# Tuning a nanobody against Streptomyces aspartate kinase

The target is aspartate kinase from Streptomyces, an enzyme that phosphorylates aspartate; this sequence may represent just one domain. The binding site spans a helix, neighboring strands and loops, mixing hydrophobic and charged side chains.

Target: MEQAKITDIAQDRSEAKITLIGVPTKPSVTGQILRALAVSGLVVGTISQSTNRSADDRIDITFTVPNKLGWRAMTQLMNLRTAFDFDDVLFDDHIGRVSLRGFGMRADPGVLAKFCETLARHRISIDLITTSELQISAVCHDSRLTEAVRALSAAFQLPAVSEPKVPAELGR

Starting nanobody: QLQLVESGGGLVQAGGSLRLSCTASGSTSSAGWFRQGPGKEREFVAVINLSRNAIYYVDSVKGRFTISRDNAKNTLYLQMNSLKSEDTAVYYCAAIPPGFNVRLYWGKGTRVTVSS

All structures and binding effects here are computational predictions, not measurements. Numbering runs sequentially along each chain rather than following an antibody scheme. Every mutation is made in the nanobody, and each mutant is compared with the parent sequence, the best design so far.

## A31M

Can I order A31M without losing binding? Yes, predicted binding improves, and M31 joins the parent sequence. Like alanine, methionine only grazes target W71. The benefit may be indirect: binder N49 gains a hydrogen bond to the target's D93 backbone, and binder R52 settles against target D142.

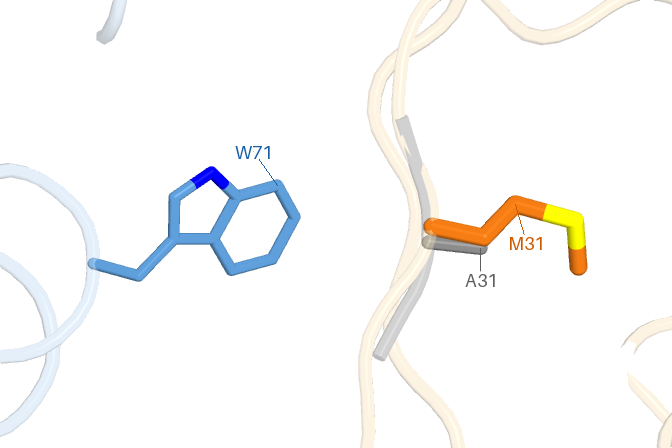
A31M beside target W71, with the old side chain gray, the new one orange and target residues blue. Dashes in these pictures mark polar contacts in a single prediction; a bond that most other predictions lack is treated as absent in the text.

## F100P

Up, down or flat: binding after F100P? About flat in the prediction, so the parent sequence stays. Phenylalanine rests against target D127 and H141, whereas proline merely brushes target F91 and D92, suggesting that the ring's packing is dispensable.

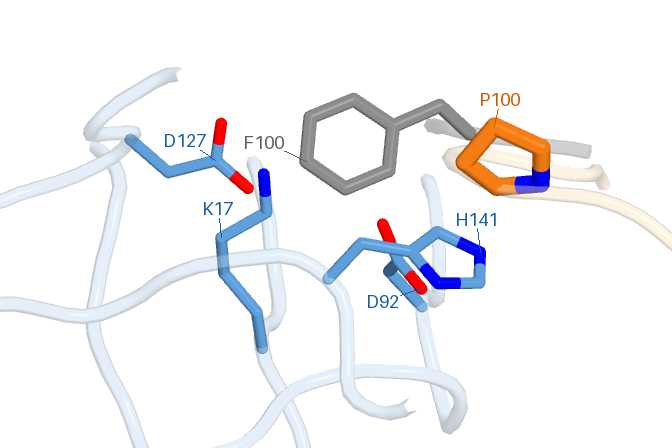
F100P with target D92, D127 and H141.

## F100M

What does F100M mean for binding? Essentially no predicted change, and F100 stays. Methionine keeps the contacts with target D127 and H141 and adds I95 and C140, to no evident benefit.

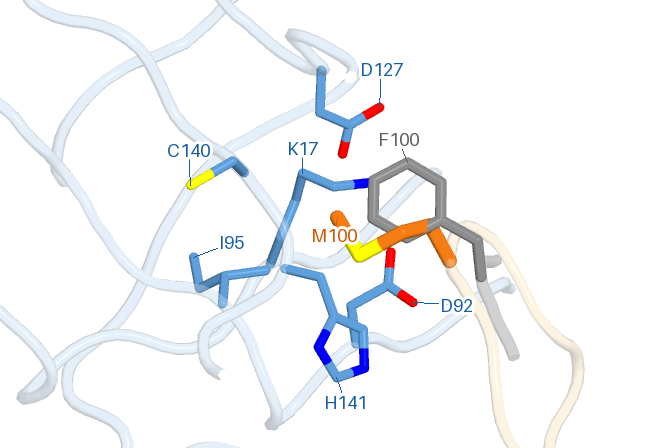
F100M with target I95, D127, C140 and H141.

## M31W, R52K and A54Y

Is it safe to combine M31W, R52K and A54Y? No, binding is expected to drop. Tryptophan still only skims target W71, and tyrosine adds a contact with target N67. Lysine keeps arginine's hydrogen bonds to the target backbone but loses its salt bridge to D142. That loss may matter, though the mutations' effects cannot be separated.

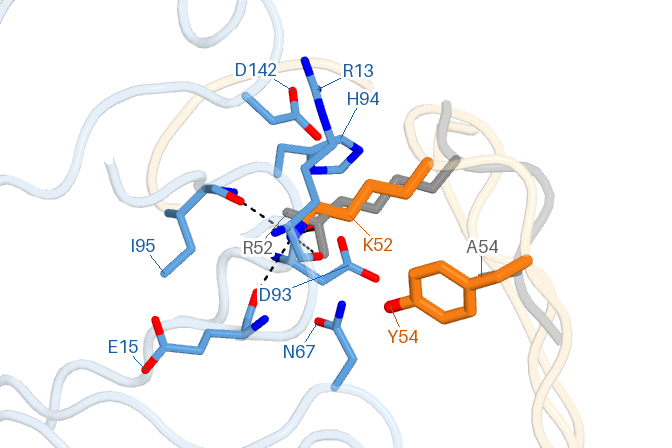
R52K and A54Y with target R13, N67, D93 and D142.

## R52Y

Which way does binding go after R52Y? Sharply down in the prediction, with no reliable bound arrangement. Arginine hydrogen-bonds to the backbone of target R13, D93 and I95 and pairs with D142. A rigid, neutral ring probably cannot reproduce that network.

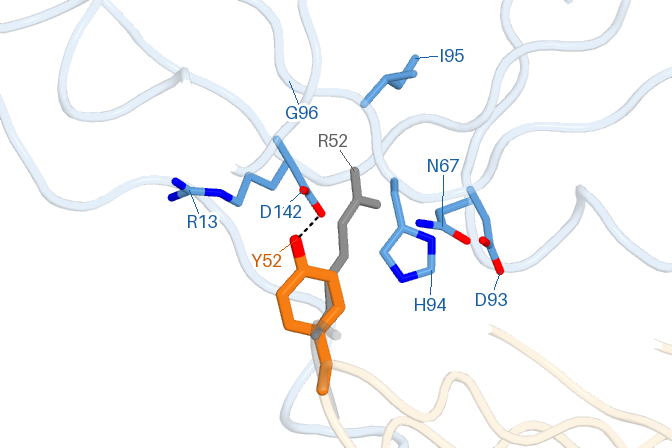
R52Y with target R13, D93, I95 and D142.

## N101L

What is the consequence of N101L? Reduced predicted binding. N101 hydrogen-bonds to target K17 and makes a backbone hydrogen bond with target D92. Leucine loses both and sits loosely near target K17, T19 and L90, suggesting that this spot prefers a polar side chain.

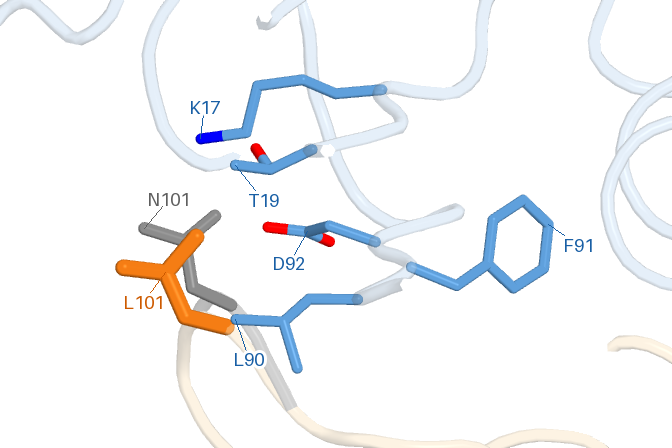
N101L with target K17, T19, L90 and D92.

## S51Y

Can I make S51Y without sacrificing binding? Yes, modelled binding improves, and Y51 is carried forward. Serine hardly reaches target H94 and D142, while tyrosine lies against both and hydrogen-bonds to D142. Its reach and polar tip apparently outweigh the hydrogen bonds that binder S30 and N49 lose to target D93.

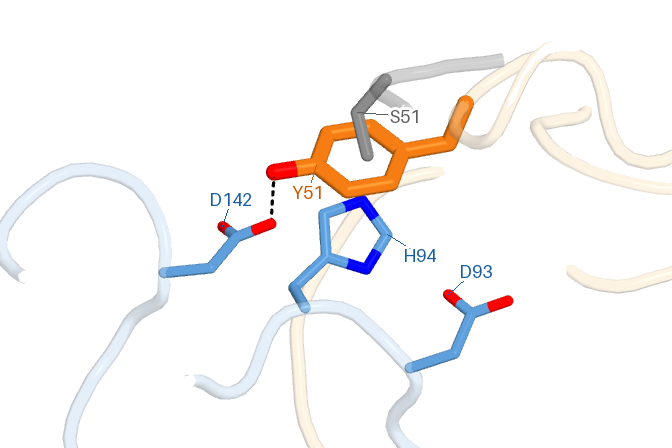
S51Y with target D93, H94 and D142.

## V102R

Does binding rise, fall or hold after V102R? It is predicted to fall. Both residues make the same backbone-to-backbone hydrogen bond with target F91. Contacts elsewhere are both gained and lost, leaving no clear explanation.

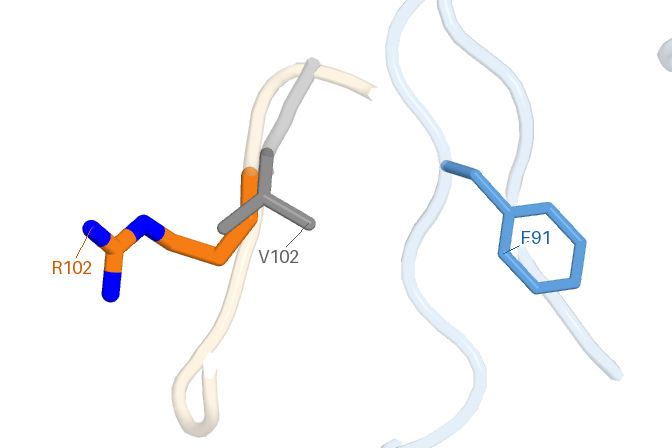
V102R beside target F91.

## R52I

How does R52I affect binding? Predicted binding weakens. Isoleucine touches target N67 but gives up arginine's hydrogen bonds to the backbone of target R13, E15 and D93. Other binder residues gain contacts with target D93, apparently too little to replace a long, charged hydrogen-bond donor.

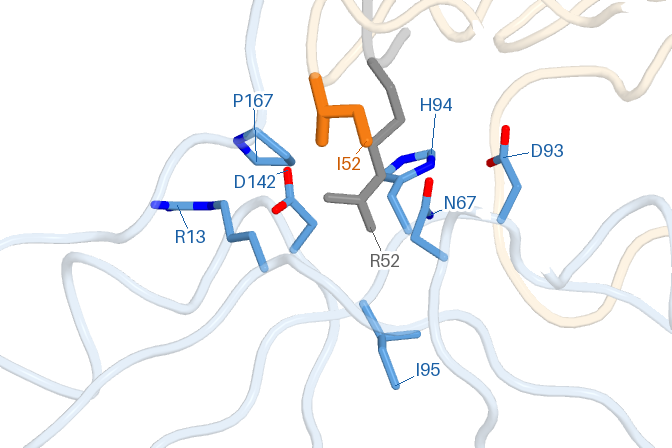
R52I with target R13, N67 and D93.

## S30L

Can I order S30L without worry? No, predicted binding drops steeply, and the nanobody cannot be placed with confidence. Serine sits against target W71, where leucine's branched bulk probably does not fit.

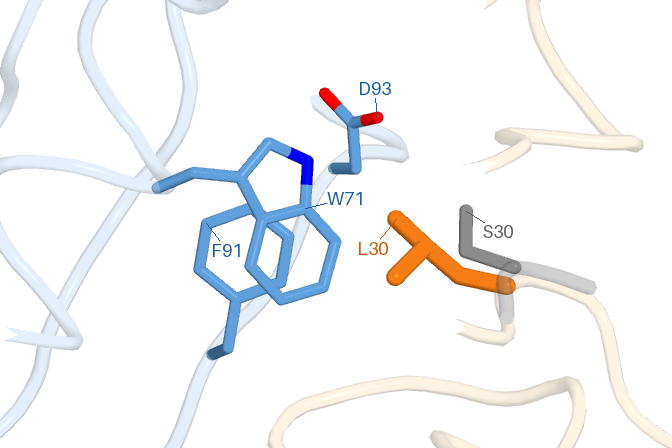
S30L with target W71, F91 and D93.

## S30G

Up, down or flat with S30G? Down, by the computed result. Removing the side chain leaves only a faint contact with target W71, and glycine may also loosen the binder's backbone.

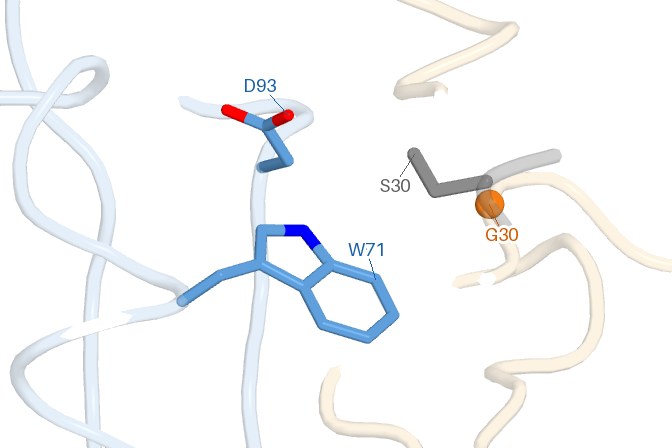
S30G with target W71 and D93.

## S30A

What does S30A do to binding? It enhances predicted binding, and A30 enters the parent sequence. Alanine preserves serine's contact with target W71, while binder R52 gains packing and a salt bridge with target D93. A methyl group plausibly suits the tryptophan ring without crowding it.

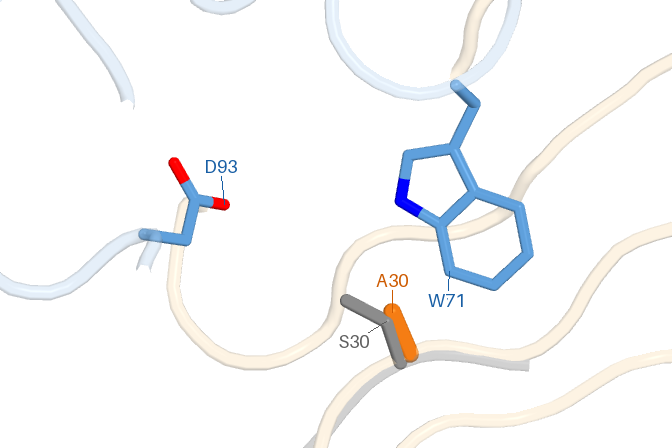
S30A with target W71 and D93.

## A54S, F100T and V102P

Will binding survive A54S, F100T and V102P together? A large loss is predicted, with no dependable complex. In the parent sequence, A54 has no stable target contact, F100 meets target H141, and V102 pairs its backbone with target F91. Proline lacks an amide hydrogen and could disrupt that pairing, but this mutant does not isolate it.

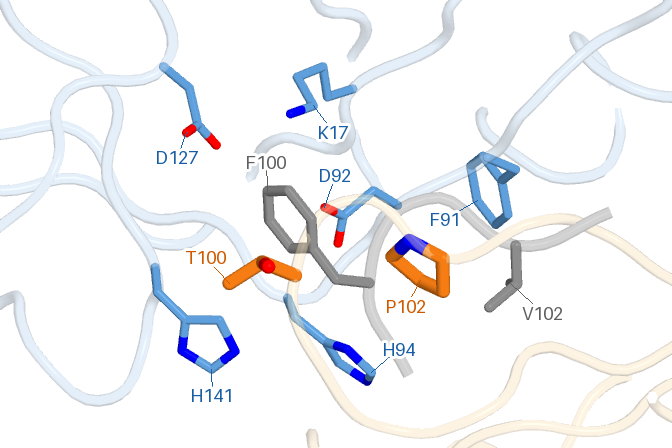
V102P and F100T with target F91, D92 and H141.

## G32W

Where does binding head after G32W? Far down in the prediction, which finds no convincing way to dock the mutant. Glycine lies just within reach of target W71, so a bulky ring may clash there or disturb the nanobody's own fold.

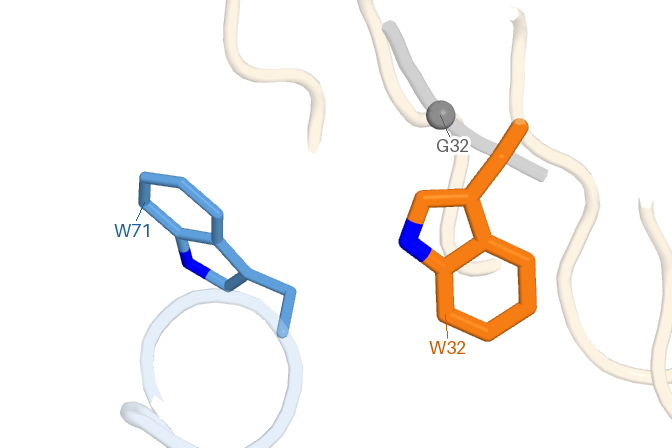
G32W beside target W71.

## Y51E, R52H and Y56P

What follows from Y51E, R52H and Y56P? Greatly reduced predicted binding, with no trustworthy placement. In the parent sequence, Y51 hydrogen-bonds to target D142, R52 forms a salt bridge with target D93, and Y56 leans on target K68. Glutamate could repel the acidic patch, histidine could fall short of it, and proline could distort the binder's strand; their individual shares are unknown.

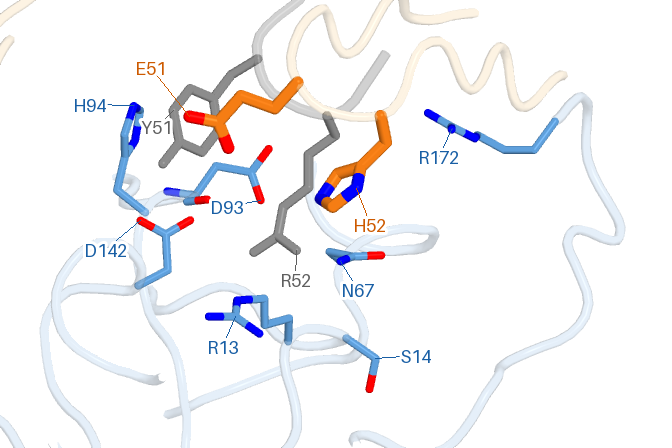
R52H and Y51E, overlaid on the parent sequence's pose, with target R13, D93, H94 and D142.

## A30S, Y51R and F100P

Can I combine A30S, Y51R and F100P and keep binding? Yes, it is expected to improve, and all three are kept. At binder position 51, arginine replaces tyrosine's hydrogen bond to target D142 with a salt bridge, and hydrogen-bonds to target H94 and the D93 backbone. Serine still meets target W71, proline gives up target H141, and binder R52 loses some bonds to the target backbone.

Arginine's fit to the acidic patch is a plausible cause, since serine earlier trails alanine and F100P alone is neutral, but Y51R is never tested separately.

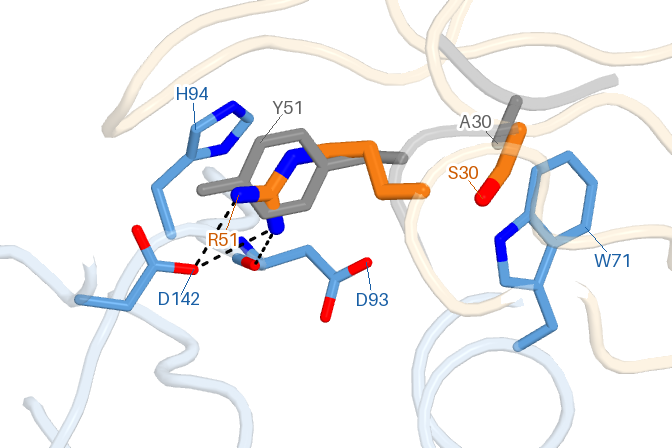
Y51R and A30S with target W71, D93, H94 and D142.

## What this target wants from a binder

That last mutant is the best overall, with far better predicted binding than the start. Its net mutations are A31M, S51R and F100P.

Final nanobody: QLQLVESGGGLVQAGGSLRLSCTASGSTSSMGWFRQGPGKEREFVAVINLRRNAIYYVDSVKGRFTISRDNAKNTLYLQMNSLKSEDTAVYYCAAIPPGPNVRLYWGKGTRVTVSS

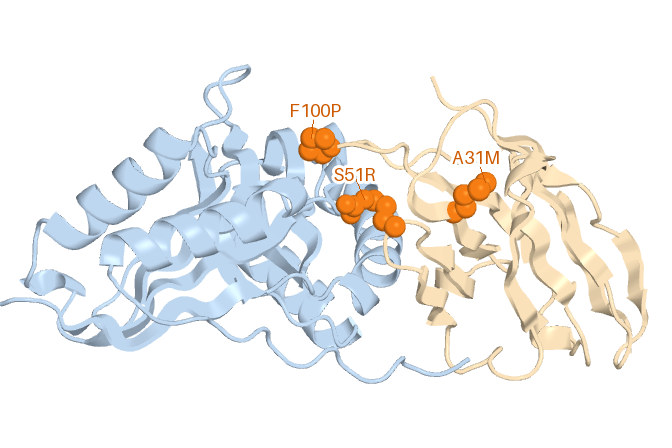
The final complex, with the target pale blue, the binder pale orange and side chains that differ from the start as orange spheres.

Around target D93, H94 and D142, the predictions favor long hydrogen-bond donors: arginine at binder position 52, and arginine or tyrosine at 51. Beside target W71, they favor small binder residues, alanine or serine at 30 and glycine at 32, with methionine between them.

Along the target's F91 and D92, the favored design pairs backbones through binder N101 and V102, while binder position 100 accepts phenylalanine, methionine or proline. Binder F34, F44, V47, L104 and W106 cover the target helix around W71 and M78, and binder R103 forms a salt bridge with target D88, though no mutant tests these contacts.

In the binder, the predictions argue against bulk at 30 or 32, glycine at 30, replacing R52, leucine at 101 and arginine at 102. Glutamate at 51 and proline at 56 or 102 also look risky, although that evidence comes only from combined mutations.